Biochemist: What is the target?

Structural biologist: An XRE family transcriptional regulator from Bacillales, possibly just one domain of it. The site is mostly helical, mixing acidic, basic and hydrophobic side chains, with some adjoining loop residues.

Biochemist: The binder is an antibody Fv, numbered sequentially along each chain.

The target sequence is MPINGYPKFKSYLVEFGIRQEEVAEILGMSREKLNTILNGRRNADFSMSEIIVLADRFKWSPEDVDRIFFTQNVANMQR

The starting antibody is VH: EVQLQESGAELMKPGASVKISCKATGYTFSKYDMEWIKQRPGHSLEWIGEIILRHGKLYYNEKVKGKVTFTADASSNTAYMQLSSLTSEDSAVYYCARLSDGNNYWGQGTTLTVSS VL: DIELTQSPATLSVTPGDSVSLSCRASQSVDRFLHWYQQKSHESPRLLIKYISNRSSGIPSRFSGSGSGTDFTLSINSVETEDFGVYFCQQDSKSPYTFGGGTKLDIK

This is the structural model for those sequences.
Amino acid sequence: MPINGYPKFKSYLVEFGIRQEEVAEILGMSREKLNTILNGRRNADFSMSEIIVLADRFKWSPEDVDRIFFTQNVANMQR
Amino acid sequence: EVQLQESGAELMKPGASVKISCKATGYTFSKYDMEWIKQRPGHSLEWIGEIILRHGKLYYNEKVKGKVTFTADASSNTAYMQLSSLTSEDSAVYYCARLSDGNNYWGQGTTLTVSS
Amino acid sequence: DIELTQSPATLSVTPGDSVSLSCRASQSVDRFLHWYQQKSHESPRLLIKYISNRSSGIPSRFSGSGSGTDFTLSINSVETEDFGVYFCQQDSKSPYTFGGGTKLDIK
């Protein structure tokens, strides 16, 4: 589970002008639920199937997926 | 205001090649994908493929493999579709479109007529 | 390729009638089913995205429903500006495909 949500995904959305409501539409969830996941509240997380859907829709390489969803775990190792 | 302006109508002979342009204004060209769509008279729409400008990737409908080439020029905010070895089956209206990201913008269409 | 089959091919109605247009996919397209309107000599116009979400500026008389493989576009109280051809479209799997269209005519 990522700590503090998905800041790199939020940065990607801002960089490329992708609205959070479109992400919610792609995943079939409410904008409120998406915001909870993106900000890491209540231990909310994307499922692997949801990450796969996003990767397909946004045409991400495996390296993009790793950078966007998994490299924020590096922050837990900084001391 | 987002606008997609396509090049003008083309009258071509069989066997020739043609390059259709799509100039984008009103947004950051390199941040959005571009779709190309064919419509023969009286027929439905056919997806030709897409340029994923964000990541520099091209995807073609298998049915047009070897006939169509996509390019783009970021300095002029223009996407291009080249069709080669033209036949009468290529006579159609060709649209460029920005269909992703919750908004939907279409060019006005380029009519291509291929006749002997 | 995912085939989208629309029915009926032509639908003749009087303004004020309510109509339903069918789109059936050869395999599941999940929520990635969209509806377009095309009037003569015009570019297509997005009406409904993701099965049921109206695009910006689309009147509330247009609605979409369905799931998986069976989808419906409904027009409540058809107006004269609604005549034209309606296409469903999927972008669940490449190649993206369109249905054959339903022509909505004045009776």

How do they meet?

Structural biologist: Every structure and outcome here is a computed prediction, with no experimental check. Heavy-chain CDR-H2 faces target Tyr12, Phe16 and Lys59, while the light chain covers target Glu25, Ile26 and Arg57. Each round is compared with the reference, the best design so far.

Biochemist: The first round combines heavy-chain I52Y with light-chain R31M/Y96H. What happens?

Structural biologist: It is predicted to bind far worse. In the reference, heavy-chain Ile52 rests against target Lys59, light-chain Tyr96 hydrogen-bonds to that lysine, and light-chain Arg31 bonds to the backbone of target Ile26. The variant cannot be placed reliably, so crowding and lost hydrogen bonds are only possible explanations.

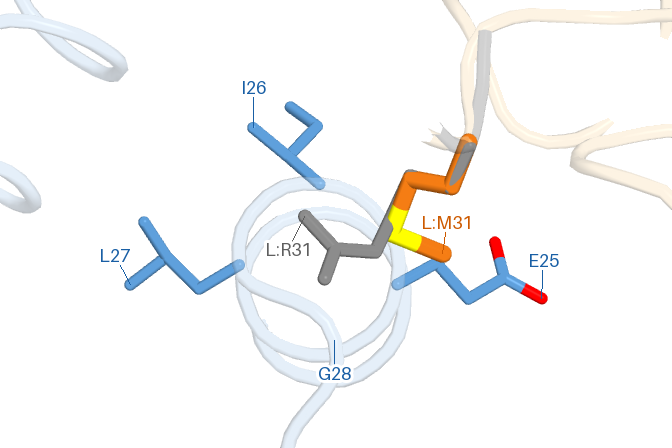
Light-chain R31M, overlaid on the earlier pose near target Glu25, Ile26, Leu27 and Gly28, with the old side chain gray, the new one orange and target residues blue. These views use one predicted model apiece and draw its polar contacts as dashes; the text counts only contacts that most of the models share.

Biochemist: What about heavy-chain S100R/D101S with light-chain S55A?

Structural biologist: This ranks better and becomes the reference. In heavy-chain CDR-H3, Ser100 only grazes target Glu22, whereas Arg100 hydrogen-bonds to the backbone of target Arg57, despite the positive charges of target Arg57 and Lys59 nearby. Heavy-chain Ser101 keeps the aspartate's faint contacts but removes a negative charge beside target Glu22, which may help. Light-chain position 55 stays clear of the target. No single change can take the credit.

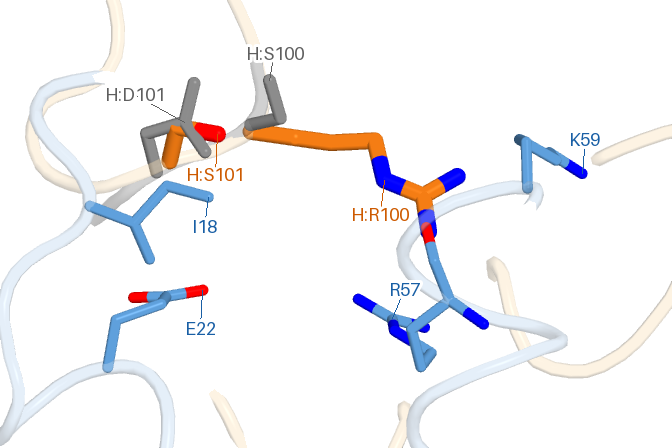
Heavy-chain S100R/D101S with target Ile18, Glu22, Arg57 and Lys59.

Biochemist: And light-chain S94L, in CDR-L3?

Structural biologist: It is predicted to be tolerated, ranking about the same, so the reference stays. The serine has no consistent contact, and the leucine merely brushes target Lys59, apparently too little to matter.

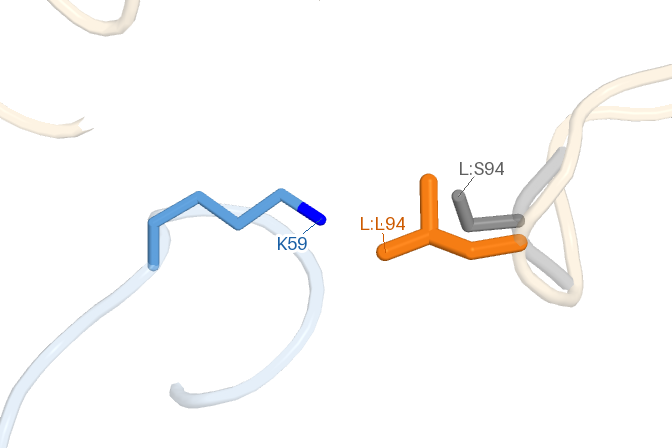
Light-chain S94L beside target Lys59.

Biochemist: How does heavy-chain Y32H/I52V/H55I fare?

Structural biologist: It ranks worse. Heavy-chain His55 hydrogen-bonds to target Tyr12 and lies against it and Trp60; isoleucine cannot make that bond and loses contact. Heavy-chain His32 gives up the tyrosine's light touch on target Phe16 and Gly17, while Val52 still meets target Lys59. The pose shifts, and heavy-chain Arg54 also loses its bond to target Tyr12, so weaker anchoring there is a plausible cause.

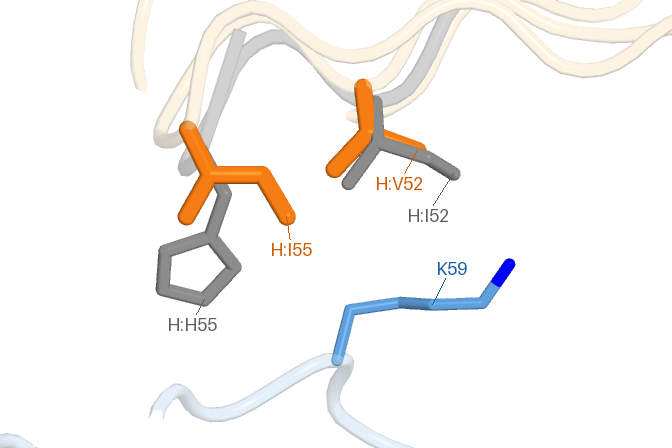
Heavy-chain I52V/H55I near target Lys59, with the old binder overlaid on the new pose.

Biochemist: Next is heavy-chain H55M with light-chain R31S/Y50K.

Structural biologist: That is predicted to be very damaging. It replaces heavy-chain His55 at target Tyr12, light-chain Arg31 at the target Ile26 backbone, and light-chain Tyr50, which covers target Glu25 and Ile26 and hydrogen-bonds to Arg57. No trustworthy pose emerges, so I cannot say which loss matters most.

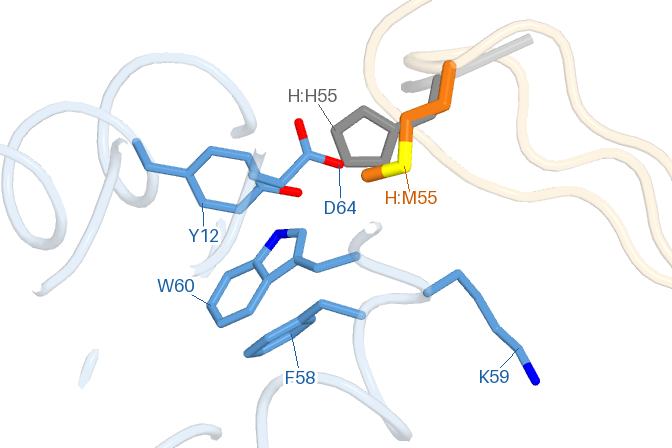
Heavy-chain H55M overlaid on the earlier pose, with target Tyr12, Phe58, Lys59, Trp60 and Asp64.

Biochemist: What does heavy-chain D33E do, in CDR-H1?

Structural biologist: It is predicted to bind worse. Neither acid contacts the target consistently, but the neighbors rearrange. Heavy-chain Glu50 loses its salt bridge to target Lys59, and heavy-chain His55 trades its bond to target Tyr12 for one to the Lys59 backbone. The extra methylene seems to act indirectly, and a new bond from heavy-chain Tyr32 to the target Phe16 backbone does not compensate.

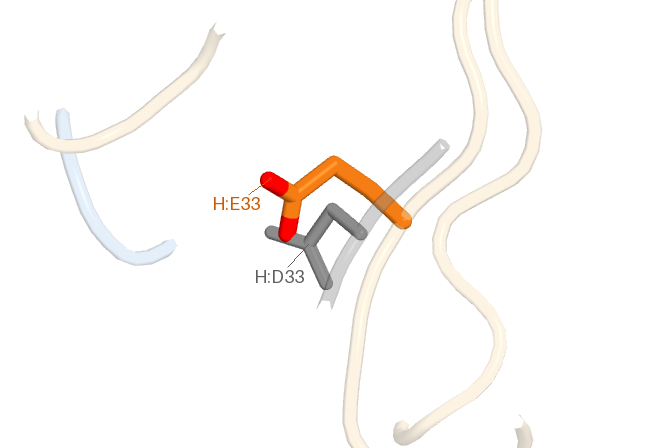
Heavy-chain D33E, with no target residue close enough to draw.

Biochemist: And light-chain F32L, in CDR-L1?

Structural biologist: This ranks worse. The phenylalanine lies against target Ile26 and Arg57, while the smaller leucine only skims Arg57. Light-chain Lys49 also loses its salt bridge to target Glu25. In this setting, the ring's broad surface probably helps seat the light chain.

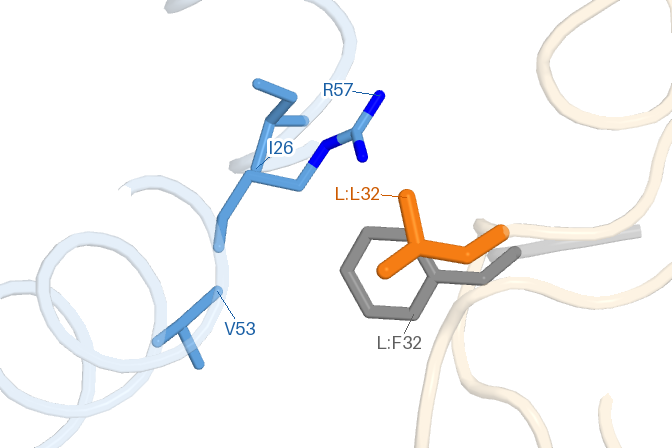
Light-chain F32L with target Ile26, Val53 and Arg57.

Biochemist: What if light-chain F32L comes with heavy-chain I52V/L99K?

Structural biologist: The combination is predicted to bind better, and all three changes carry forward. Light-chain Leu32 and heavy-chain Val52 touch the target less than their predecessors, and heavy-chain position 99 has no lasting contact either way. However, heavy-chain Arg100 now hydrogen-bonds to the backbone of target Phe16 and Gly17, salt-bridges to Glu22 and leaves the like charge of Lys59. That repositioning may outweigh the lost packing, though its cause is unclear. A change that hurts alone can belong to a favorable set.

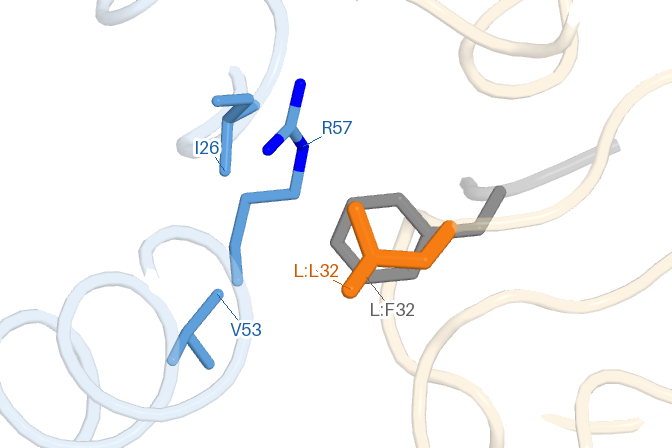
Light-chain F32L, as part of the combination, near target Ile26, Val53 and Arg57.

Biochemist: What happens on reverting with heavy-chain R100S?

Structural biologist: It is predicted to be damaging. Serine keeps the main-chain hydrogen bond to target Arg57 but loses the bonds to target Phe16 and Gly17 and the Glu22 salt bridge. Light-chain Tyr50 picks up target Glu22 without making good the loss. This round isolates the arginine, and suggests that its reach and hydrogen-bond donors suit the exposed backbone and nearby acid.

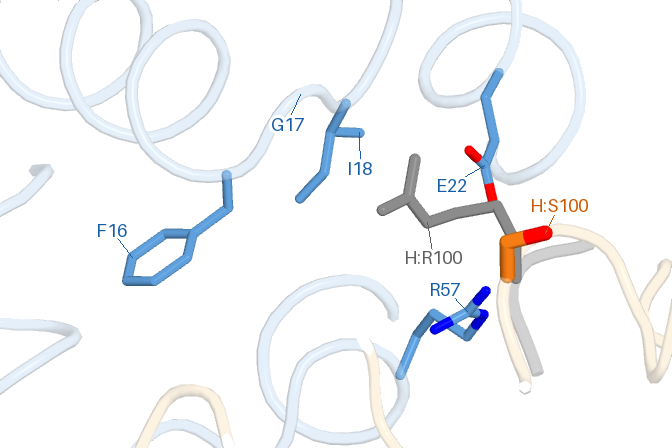
Heavy-chain R100S with target Phe16, Gly17, Ile18, Glu22 and Arg57.

Biochemist: And light-chain S52N, in CDR-L2?

Structural biologist: It is predicted to be advantageous and joins the reference. Neither residue engages the target, but nearby light-chain Tyr50 gains hydrogen bonds to target Glu22 and Arg57. Heavy-chain Arg100 loses its Glu22 salt bridge while keeping its backbone bonds. I infer that the asparagine helps position the tyrosine.

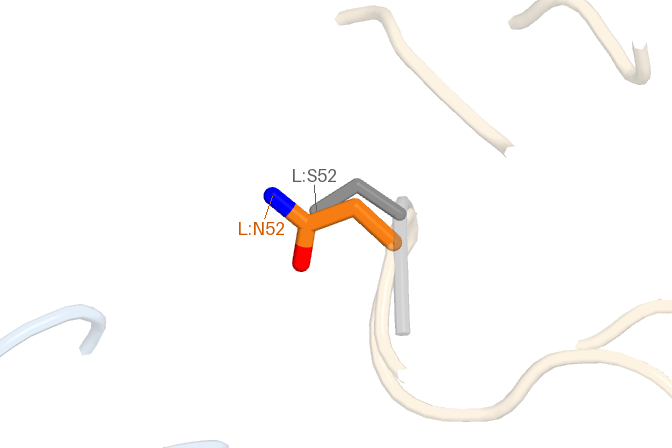
Light-chain S52N, with no target residue within drawing range.

Biochemist: How about heavy-chain S30T/R100Q/S101Y?

Structural biologist: It ranks far worse. Heavy-chain Gln100 makes only glancing contacts, without the arginine's bonds to target Phe16 and Gly17. Heavy-chain Tyr101 leans on target Glu22 and bonds to it through its main chain, replacing the serine's hydrogen bond, and Thr30 loses a faint contact with target Phe16. Losing the arginine probably contributes, although the other changes may too.

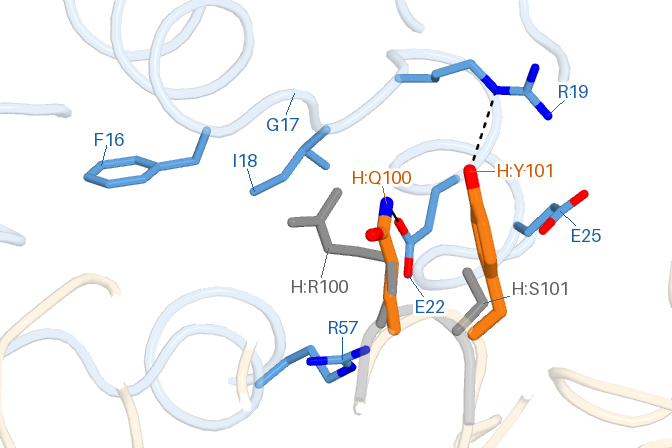
Heavy-chain R100Q/S101Y near target Phe16, Gly17, Ile18, Glu22 and Arg57.

Biochemist: Take heavy-chain R100S with light-chain L32F/Y96L.

Structural biologist: That is predicted to bind much worse. Light-chain Phe32 restores packing against target Ile26 and Arg57 and reaches Val53. But heavy-chain Ser100 lacks the arginine's hydrogen bonds, and light-chain Leu96 lacks the tyrosine's bond to target Lys59. The added hydrophobic contact apparently cannot replace those polar anchors.

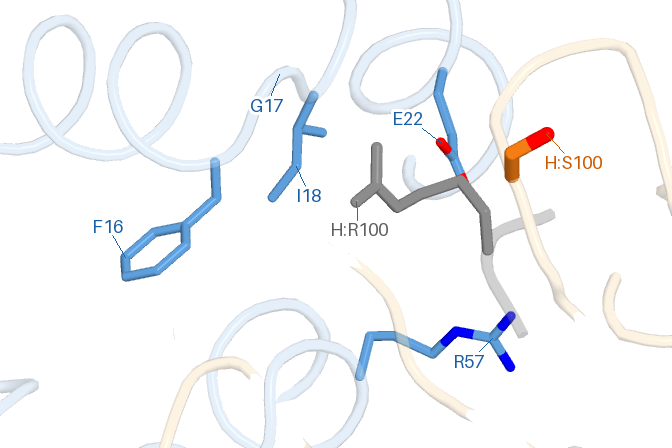
Heavy-chain R100S facing target Phe16, Gly17, Ile18, Glu22 and Arg57.

Biochemist: And heavy-chain V52I with light-chain D30W/K49R?

Structural biologist: It ranks far worse, and the contacts do not explain why. Heavy-chain Ile52 meets target Lys59 as valine does, light-chain Arg49 keeps the framework salt bridge to target Glu25, and light-chain Trp30 covers target Val53 more fully than aspartate. Every replacement is larger, but crowding is only a guess.

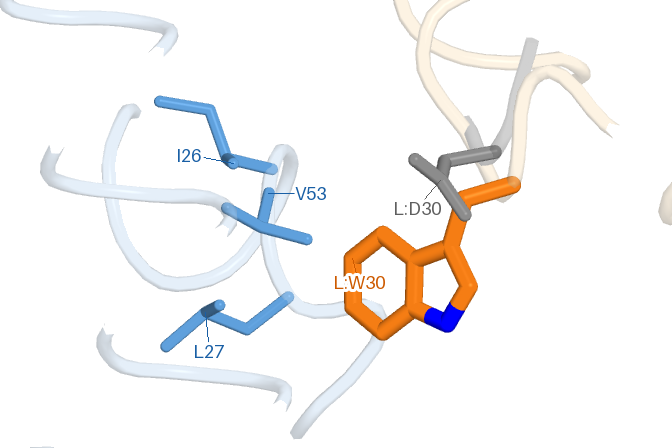
Light-chain D30W with target Ile26, Leu27 and Val53.

Biochemist: What comes of heavy-chain R100T with light-chain L32I/Y96F?

Structural biologist: It is predicted to be highly damaging. Heavy-chain Thr100 keeps only the main-chain bond to target Arg57. Light-chain Phe96 sits against target Lys59 but has no hydroxyl to bond with it, and light-chain Ile32 swaps one marginal contact for others. The missing hydrogen bonds are the likeliest cost, and a new salt bridge from light-chain Lys93 to target Asp56 does not rescue the design.

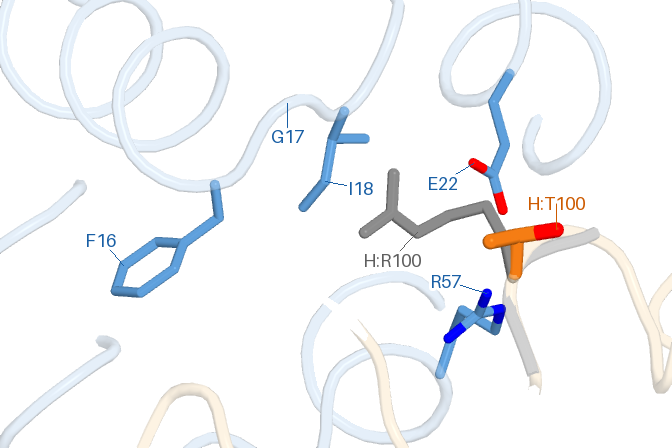
Heavy-chain R100T with target Phe16, Gly17, Ile18, Glu22 and Arg57.

Biochemist: What about heavy-chain R54L with light-chain D30N/N53E?

Structural biologist: Predicted binding is far worse. In the reference, heavy-chain Arg54 hydrogen-bonds to target Tyr12 and the Phe58 backbone while lying against Phe16, and leucine cannot supply those bonds. Light-chain Glu53 would put an acid beside target Glu25, while light-chain position 30 only brushes target Val53. With no dependable pose for the variant, these remain suspicions.

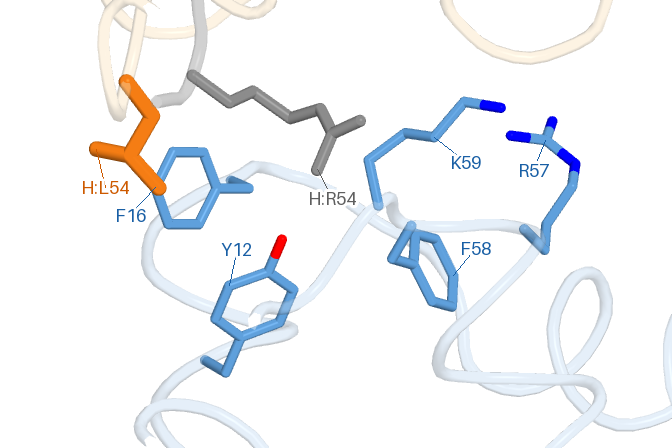
Heavy-chain R54L overlaid on the earlier pose, with target Tyr12, Phe16, Arg57, Phe58 and Lys59.

Biochemist: And heavy-chain H55I/N103I with light-chain D30N?

Structural biologist: It ranks worse. Heavy-chain Ile55 loses the histidine's hydrogen bonds to target Tyr12 and the Lys59 backbone, and heavy-chain Lys99 ends up near the like charge of target Lys59. Heavy-chain position 103 stays off the target, and light-chain Asn30 skims target Val53 as before. The histidine looks useful, though it is never changed alone.

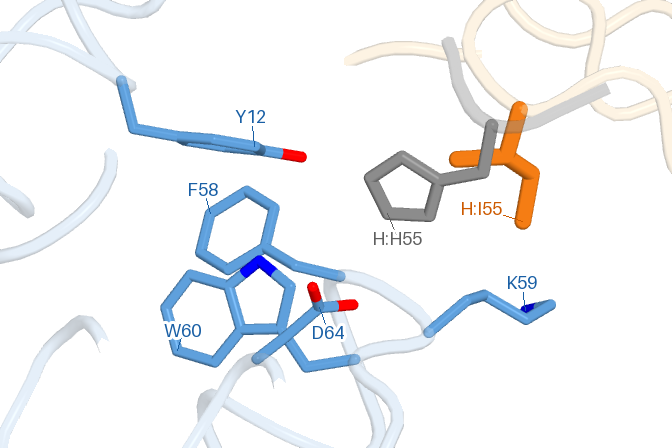
Heavy-chain H55I with target Tyr12, Phe58, Lys59, Trp60 and Asp64.

Biochemist: Which design comes out best overall?

Structural biologist: The one carrying heavy-chain I52V/L99K/S100R/D101S and light-chain F32L/S52N/S55A. It ranks far better than the start, with a confidently predicted interface.

Its sequence is VH: EVQLQESGAELMKPGASVKISCKATGYTFSKYDMEWIKQRPGHSLEWIGEIVLRHGKLYYNEKVKGKVTFTADASSNTAYMQLSSLTSEDSAVYYCARKRSGNNYWGQGTTLTVSS VL: DIELTQSPATLSVTPGDSVSLSCRASQSVDRLLHWYQQKSHESPRLLIKYINNRASGIPSRFSGSGSGTDFTLSINSVETEDFGVYFCQQDSKSPYTFGGGTKLDIK

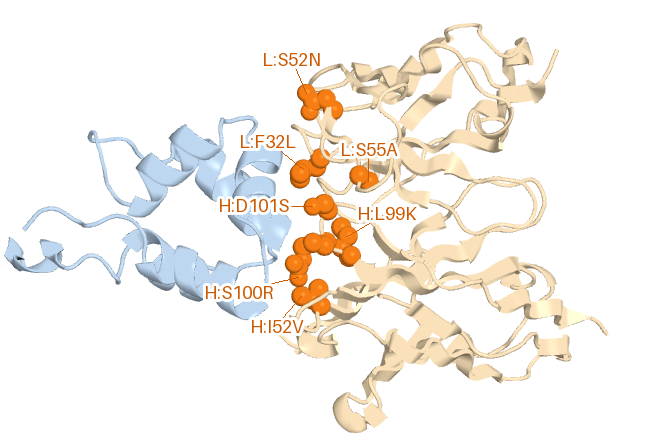
The whole final complex, with the target pale blue, the binder pale orange and side chains that differ from the start as orange spheres.

Biochemist: So what does this target want from a binder?

Structural biologist: The predictions favor well-placed hydrogen bonds. The clearest case is arginine at heavy-chain position 100, reaching the backbone of target Phe16 and Gly17. Evidence from combined changes also favors heavy-chain Arg54 and His55 as polar partners for target Tyr12, and the hydroxyl of light-chain Tyr96 for target Lys59, which also pairs with heavy-chain Glu50.

On the light chain, the best design has Tyr50 bridging target Glu22 and Arg57, apparently helped by Asn52, with Lys49 balancing target Glu25 and Arg31 bonding to the backbone there. Leucine at light-chain position 32 is favored only alongside heavy-chain Val52 and Lys99.

The predictions argue against shortening heavy-chain Arg100, lengthening heavy-chain Asp33, or trading the polar anchors for hydrophobic side chains. Added bulk is no dependable gain either, even where it increases contact.